# Side-chain choices for a minibinder against a FabA-like domain protein

The target was a FabA-like domain protein from Prevotellaceae, and its sequence may represent one domain of a larger protein.

Target sequence: MKLESNFYSIMAYDERPEGAVVRLKLNGEHEIYRAHFPGQPVTPGVCMVQMLTELVEKRLERKLLLRGAKNIKFLSLLTPENEPMFSFGYKTNLGENGVRQYTVKADISDENQTYAKLSLIYE

The site combined a hydrophobic patch (Val46, Val49, Leu66, Ile72 and Phe74) with exposed backbone at Gly45 and Val46, a helix carrying Glu31 and His36, and the N-terminal Met1.

Starting binder: SPFEYLVEILPVQEGDELRVLVLTKKGNLNAVPPEEMEKFLKRKIKSGKDKKKYKRMYKFFKKIMKLAKAQ

Predicted starting complex, target first:
Amino acid sequence: MKLESNFYSIMAYDERPEGAVVRLKLNGEHEIYRAHFPGQPVTPGVCMVQMLTELVEKRLERKLLLRGAKNIKFLSLLTPENEPMFSFGYKTNLGENGVRQYTVKADISDENQTYAKLSLIYE
Amino acid sequence: SPFEYLVEILPVQEGDELRVLVLTKKGNLNAVPPEEMEKFLKRKIKSGKDKKKYKRMYKFFKKIMKLAKAQ
């Protein structure tokens, strides 16, 4: 399931060396929010992972396969009224059999709080 | 088990296949075949433990899989 333009919109996409800083707007009317607790919509952690994947795919201009997580921390609840910034960096290395791997570290935050810290491995 | 302490699911595209992204309470993150997710949810509903939770999750699973396939 692709979330871009449906679950979230990119407001600003600022490329950095081996990374990016991306500001997002969330769609509080999305069916995913309706399926969670009525009256207090919270962004699922799996949605934050998928949003990050899509942002990294855009930066690298290639499809990625999620291989796992080194570390995941959910620190504050992200609501559709919040305006999060995804700040990520990636490192490229060769895995077994010469397959390219990307280690991605990301902070999801705004001026007031950090929502999540993600460290993911892709191929 | 990739489903131990299951908290959240989301269908994702991996190559030509639709998979289910699974997050557990301990922070484990896996992508599994949709057939395995459905089998797990049906088994948990049948067992009766936390039945209301798993029925809700199964309804969400069927709905969100339909939306994902429509893309």

This 71-residue minibinder covered the patch with three strands, while its second helix lay against target Met1, Glu31, Ile32 and Ala35. All structures and effects on binding described here were computed, not measured. Each design was compared with the parent, meaning the best design up to that point, and its mutations were kept only if it ranked higher.

## 1. Glu8Leu

Glu8Leu was predicted to be very harmful. In the parent, Glu8 on the first strand rested against target Pro44 and Val46 and hydrogen-bonded to the backbone of Gly45 and Val46. A leucine side chain cannot make those bonds, a plausible cause, although the variant could not be placed reliably on the target.

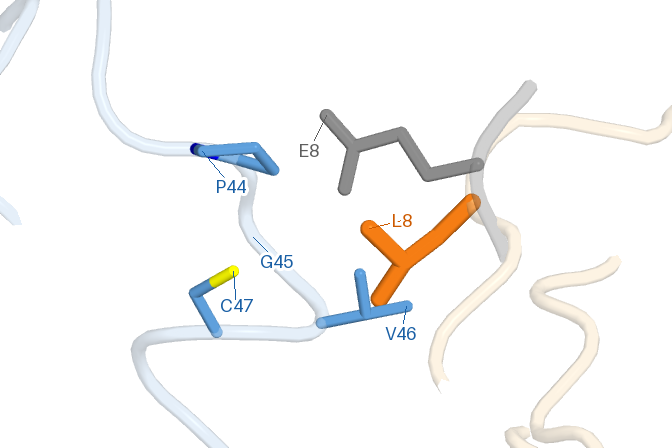
Glu8Leu overlaid on the parent's pose, with the old side chain gray, the new one orange, and target Pro44, Gly45, Val46 and Cys47 blue. Dashes in these pictures mark polar contacts in a single prediction; some don't hold up in repeat predictions, and the text doesn't count them.

## 2. Glu8Arg + Val12Met

Glu8Arg + Val12Met was predicted to be strongly deleterious. Arginine put a positive hydrogen-bond donor where an acceptor had met the target backbone, and methionine replaced a valine that touched target Gln50. No dependable binding mode emerged, and the two effects could not be separated.

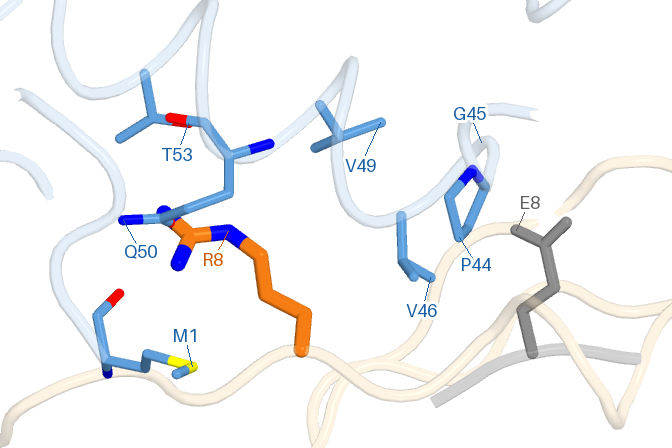
Glu8Arg superimposed on the parent's pose, with target residues including Pro44, Gly45 and Val46.

## 3. Glu8Asp

The prediction for Glu8Asp was neutral, so the parent kept glutamate. The shorter acid gave up the backbone hydrogen bonds, but stayed against target Val46 and bonded to target His36 instead. The new polar partner may have compensated for the old ones.

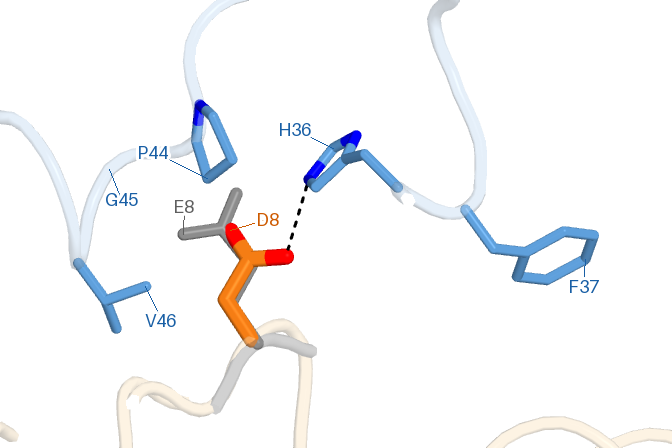
Glu8Asp beside target His36, Phe37, Pro44, Gly45 and Val46.

## 4. Glu8Arg + Leu21Val

Together, Glu8Arg + Leu21Val were predicted to be very harmful. Besides losing the acid, the binder had a shorter side chain on its second strand, where Leu21 had reached target Val46 and Val49. Either change could have contributed, and the modelled complex was too uncertain to interpret.

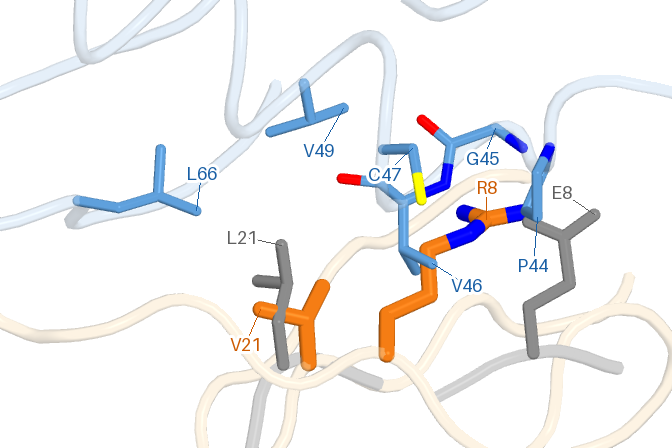
Glu8Arg + Leu21Val laid over the parent's pose, near target Gly45, Val46, Val49 and Leu66.

## 5. Ala31Leu

Ala31Leu was predicted to be helpful, and this design became the parent. Alanine on the third strand had made no consistent contact, whereas leucine grazed target Leu65 and Leu66. Its extra reach probably extended the hydrophobic interface at its edge.

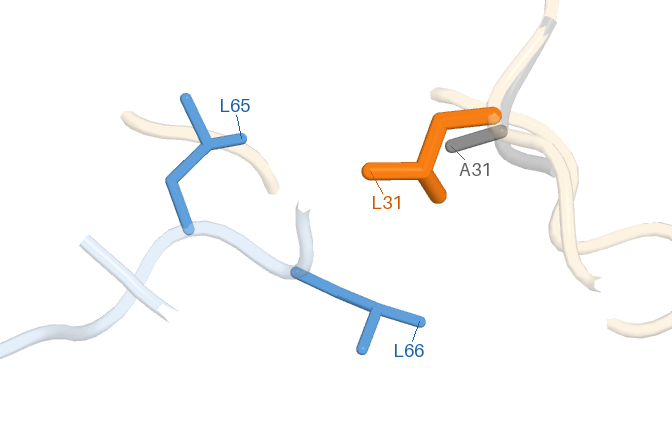
Ala31Leu next to target Leu65 and Leu66.

## 6. Ile9Ala + Gly27Trp

A strongly deleterious effect was predicted for Ile9Ala + Gly27Trp. Binder position 9 only brushed target Val46 with either residue. Tryptophan met target Ile72 and Phe74, but binder Leu10 and Ile64 lost target Met1, and binder Leu29 lost target Ala69. The ring may have shifted the binder, or alanine may have weakened the first strand.

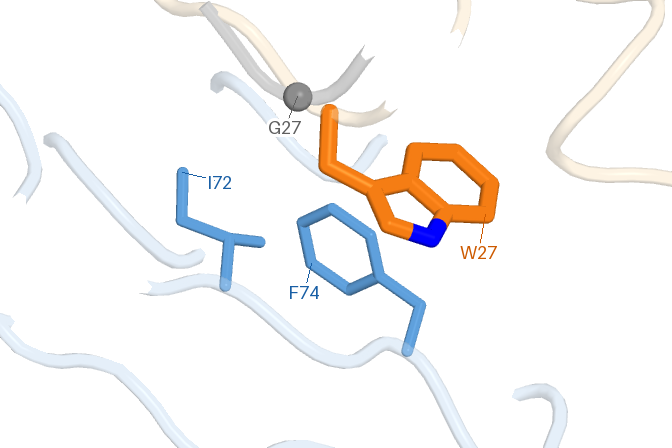
Gly27Trp with target Ile72 and Phe74.

## 7. Leu21Phe

Leu21Phe was predicted to be severely harmful. Leucine had nestled against target Val46 and Val49, and the phenylalanine variant had no trustworthy placement. That suggested too little room for a rigid aromatic ring.

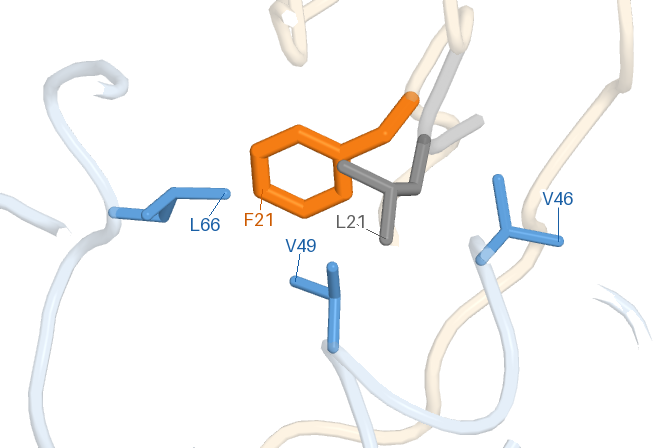
Leu21Phe overlaid on the parent's pose, among target Val46, Val49 and Leu66.

## 8. Leu10Gln

For Leu10Gln, the predicted effect was highly deleterious. Leucine on the first strand had touched target Met1, Val46, Cys47 and Gln50, of which glutamine retained only Val46. Binder Val12 also lost target Gln50, and binder Leu29 lost target Ala69. A polar amide was probably a poor match for this largely nonpolar spot.

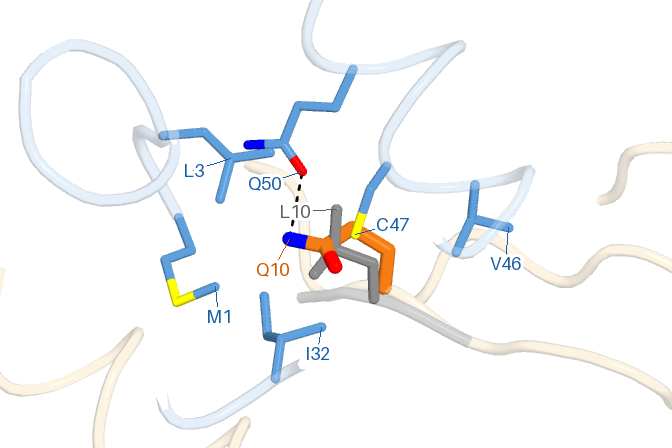
Leu10Gln with target residues including Met1, Val46, Cys47 and Gln50.

## 9. Leu29Phe

Leu29Phe was predicted to be very harmful. From the third strand, leucine had contacted target Val49, Leu66, Ala69 and Ile72. Phenylalanine kept Val49 and Ile72 but traded the others for Gly45 and Val46. Since both side chains are hydrophobic, shape was the likely problem.

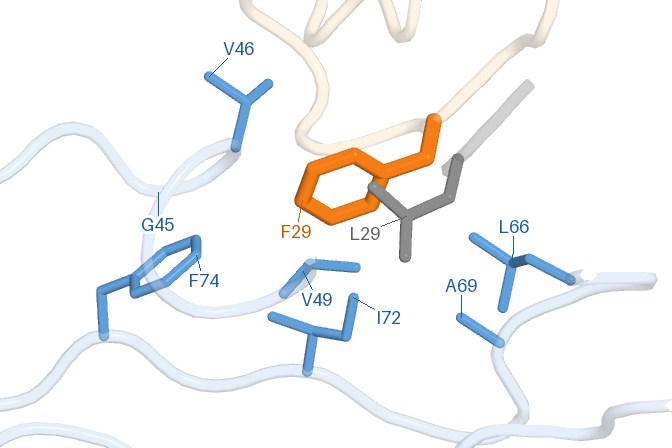
Leu29Phe amid target Gly45, Val46, Val49, Leu66, Ala69, Ile72 and Phe74.

## 10. Ile9Leu + Glu14Ala

Ile9Leu + Glu14Ala was predicted to be beneficial, and both mutations joined Ala31Leu in the parent. Binder position 9 still only skimmed target Val46, while position 14 loosened its contact with target Leu65. Binder Leu10 and Ile64 lost target Met1 and Ile32, respectively, so the contacts did not explain the gain. Removing a charge beside a leucine may have helped, but neither mutation was tested alone.

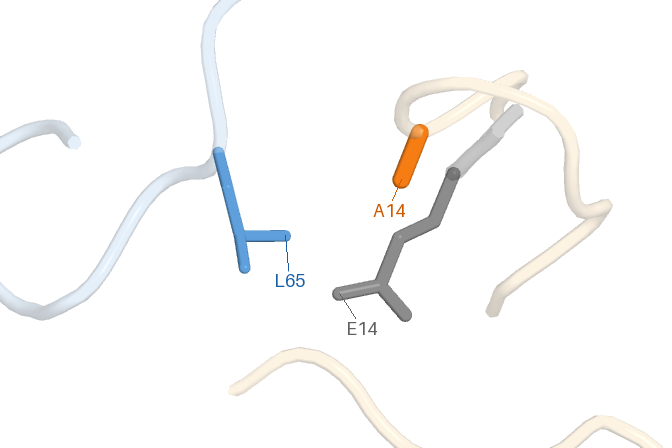
Glu14Ala beside target Leu65.

## 11. Leu31Ala + Met37Ile

Leu31Ala + Met37Ile was predicted to be harmful. Binder Leu31 had by now settled against target Leu66, and alanine gave that up, although binder Leu10 and Ile64 regained target Met1 and Ile32. Position 37, in the binder's first helix, made no lasting contact either way. The result agreed with design 5, though Met37Ile may have shared the blame.

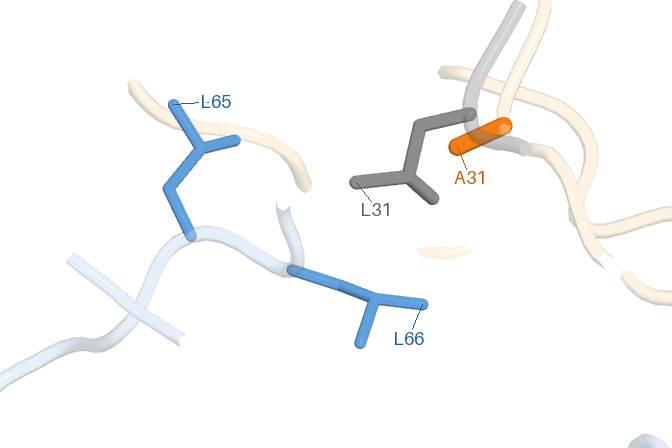
Leu31Ala near target Leu65 and Leu66.

## 12. Gln71Val

A deleterious effect was predicted for Gln71Val. The binder's C-terminal glutamine had leaned on target Met1 and hydrogen-bonded to the backbone of target Lys2. Short, nonpolar valine did neither, presumably leaving that end untethered.

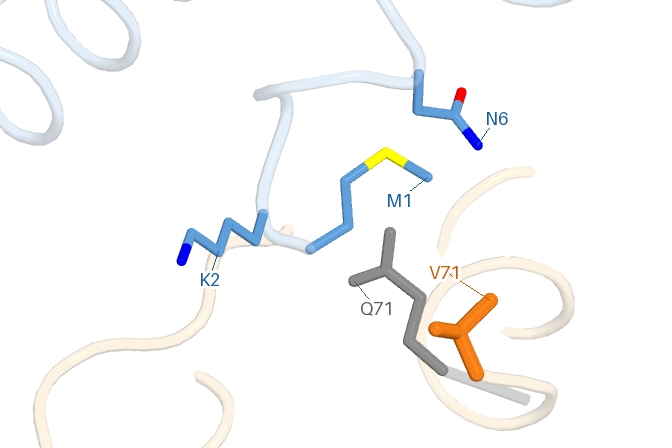
Gln71Val with target Met1, Lys2 and Asn6.

## 13. Val12Phe + Arg56Lys

Val12Phe + Arg56Lys was predicted to be highly harmful. Phenylalanine kept valine's contact with target Gln50 and added Thr53 and Leu66, while lysine lost arginine's faint touch on target His36. Target Met1 gained binder Leu10 and Pro11 as packing partners but lost Gln71. The ring may have altered the binder's seating, but its role was not isolated.

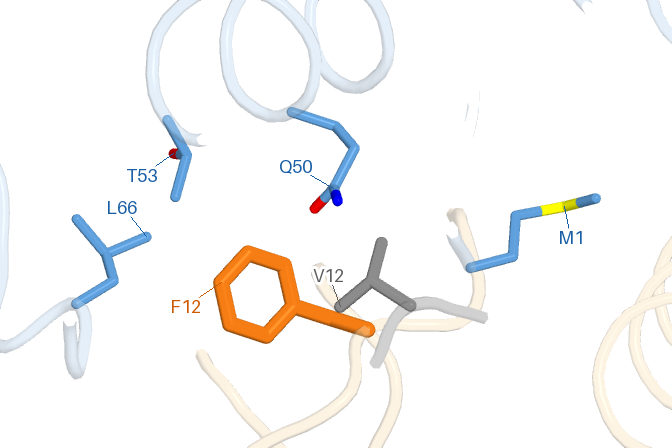
Val12Phe among target Met1, Gln50, Thr53 and Leu66.

## 14. Tyr5Gly

Tyr5Gly was predicted to be helpful and was carried into the parent. Neither residue at this loop position engaged the target steadily, although binder Gln71 gained packing against target Lys2. The benefit was probably indirect, perhaps through glycine's greater backbone freedom.

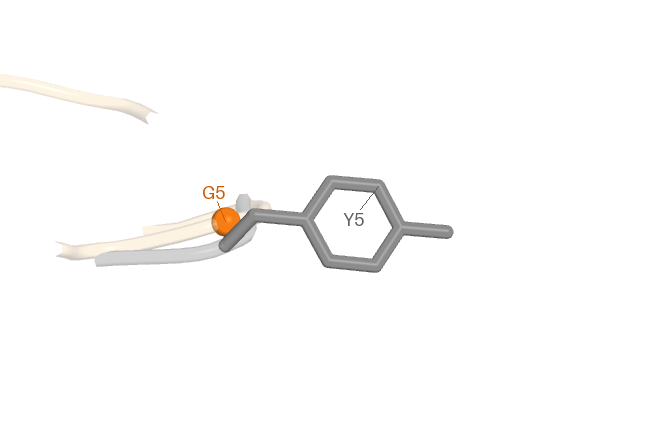
Tyr5Gly, with no target residue near enough to draw.

## 15. Ile64Glu

The prediction for Ile64Glu was strongly deleterious. Glutamate in the second helix still touched target Met1, but brought its negative charge close to target Glu31. Binder Leu67 lost Glu31, and Met1 lost both its contact with binder Ala68 and its backbone hydrogen bond to binder Pro11. Repulsion plausibly disturbed this whole region.

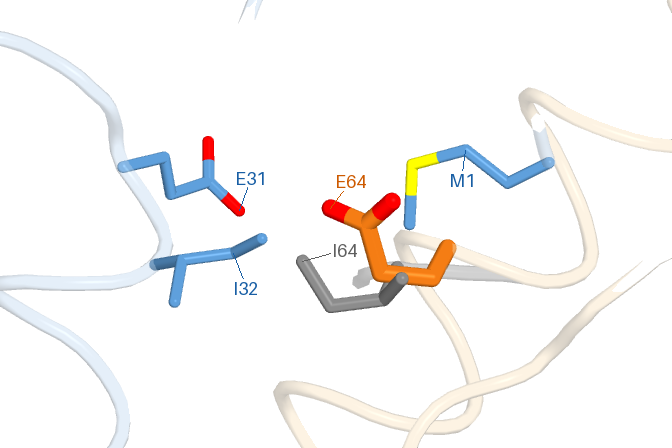
Ile64Glu near target Met1, Glu31 and Ile32.

## 16. Glu8Phe

Glu8Phe was predicted to be severely deleterious. The ring lay against target His36, Pro44 and Val46 but made none of glutamate's hydrogen bonds. Binder Leu10 and Leu23 picked up contacts, while Leu29 lost target Ala69. Packing apparently could not replace the acid's polar interactions.

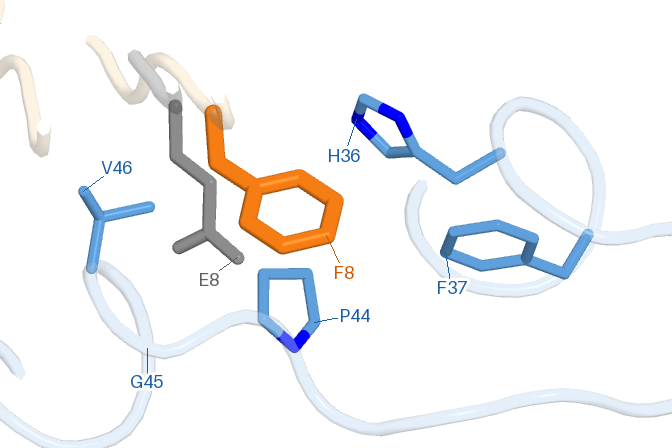
Glu8Phe beside target His36, Phe37, Pro44, Gly45 and Val46.

## 17. Ile64Met

Ile64Met was predicted to be harmless but offered no gain, so isoleucine stayed. Methionine kept target Met1 and also reached Glu31 and Ile32. Set beside Ile64Glu, this suggested that the position tolerated a different shape provided the side chain remained nonpolar.

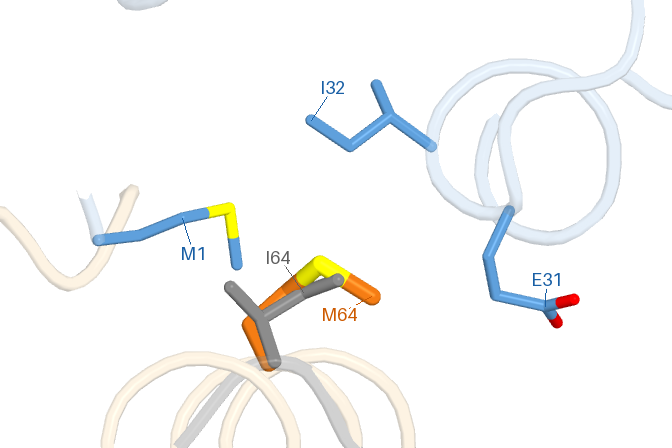
Ile64Met with target Met1, Glu31 and Ile32.

## The best design and what the target wants

Design 14 was the best overall. It carried Tyr5Gly + Ile9Leu + Glu14Ala + Ala31Leu, ranked far above the start and had a confidently predicted interface.

Final sequence: SPFEGLVELLPVQAGDELRVLVLTKKGNLNLVPPEEMEKFLKRKIKSGKDKKKYKRMYKFFKKIMKLAKAQ

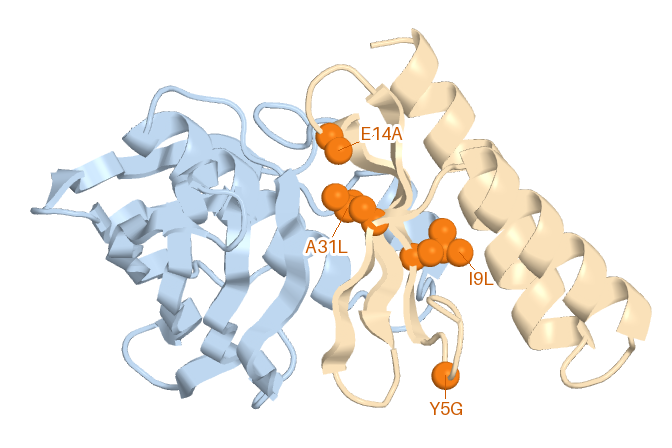
The final complex, with the target pale blue, the binder pale orange and side chains that differ from the start as orange spheres.

The predictions favored an acid at binder position 8, either glutamate bonded to the target backbone at Gly45 and Val46 or aspartate bonded to target His36. Nearby, they favored leucines at binder positions 10, 21 and 29 over the patch around target Val46 and Val49, with another at 31 reaching target Leu66.

Toward the binder's C-terminus, they preferred isoleucine or methionine at 64 against target Met1, and glutamine at 71 for the backbone of target Lys2. Binder Lys63 formed a salt bridge with target Glu31, and binder Leu23 and Phe60 added packing, but none of these was varied. Glycine at binder position 5 and the pairing of Leu9 with Ala14 were also favored, for less clear reasons.

The predictions argued against nonpolar residues and probably arginine at binder position 8, a polar residue at 10, aromatic rings at 21 or 29, and negative charge near target Glu31. Rings at binder positions 12 and 27 were also suspect, although each was tried only alongside another mutation. Overall, matching shape and polarity counted for more in predicted binding than simply adding contacts.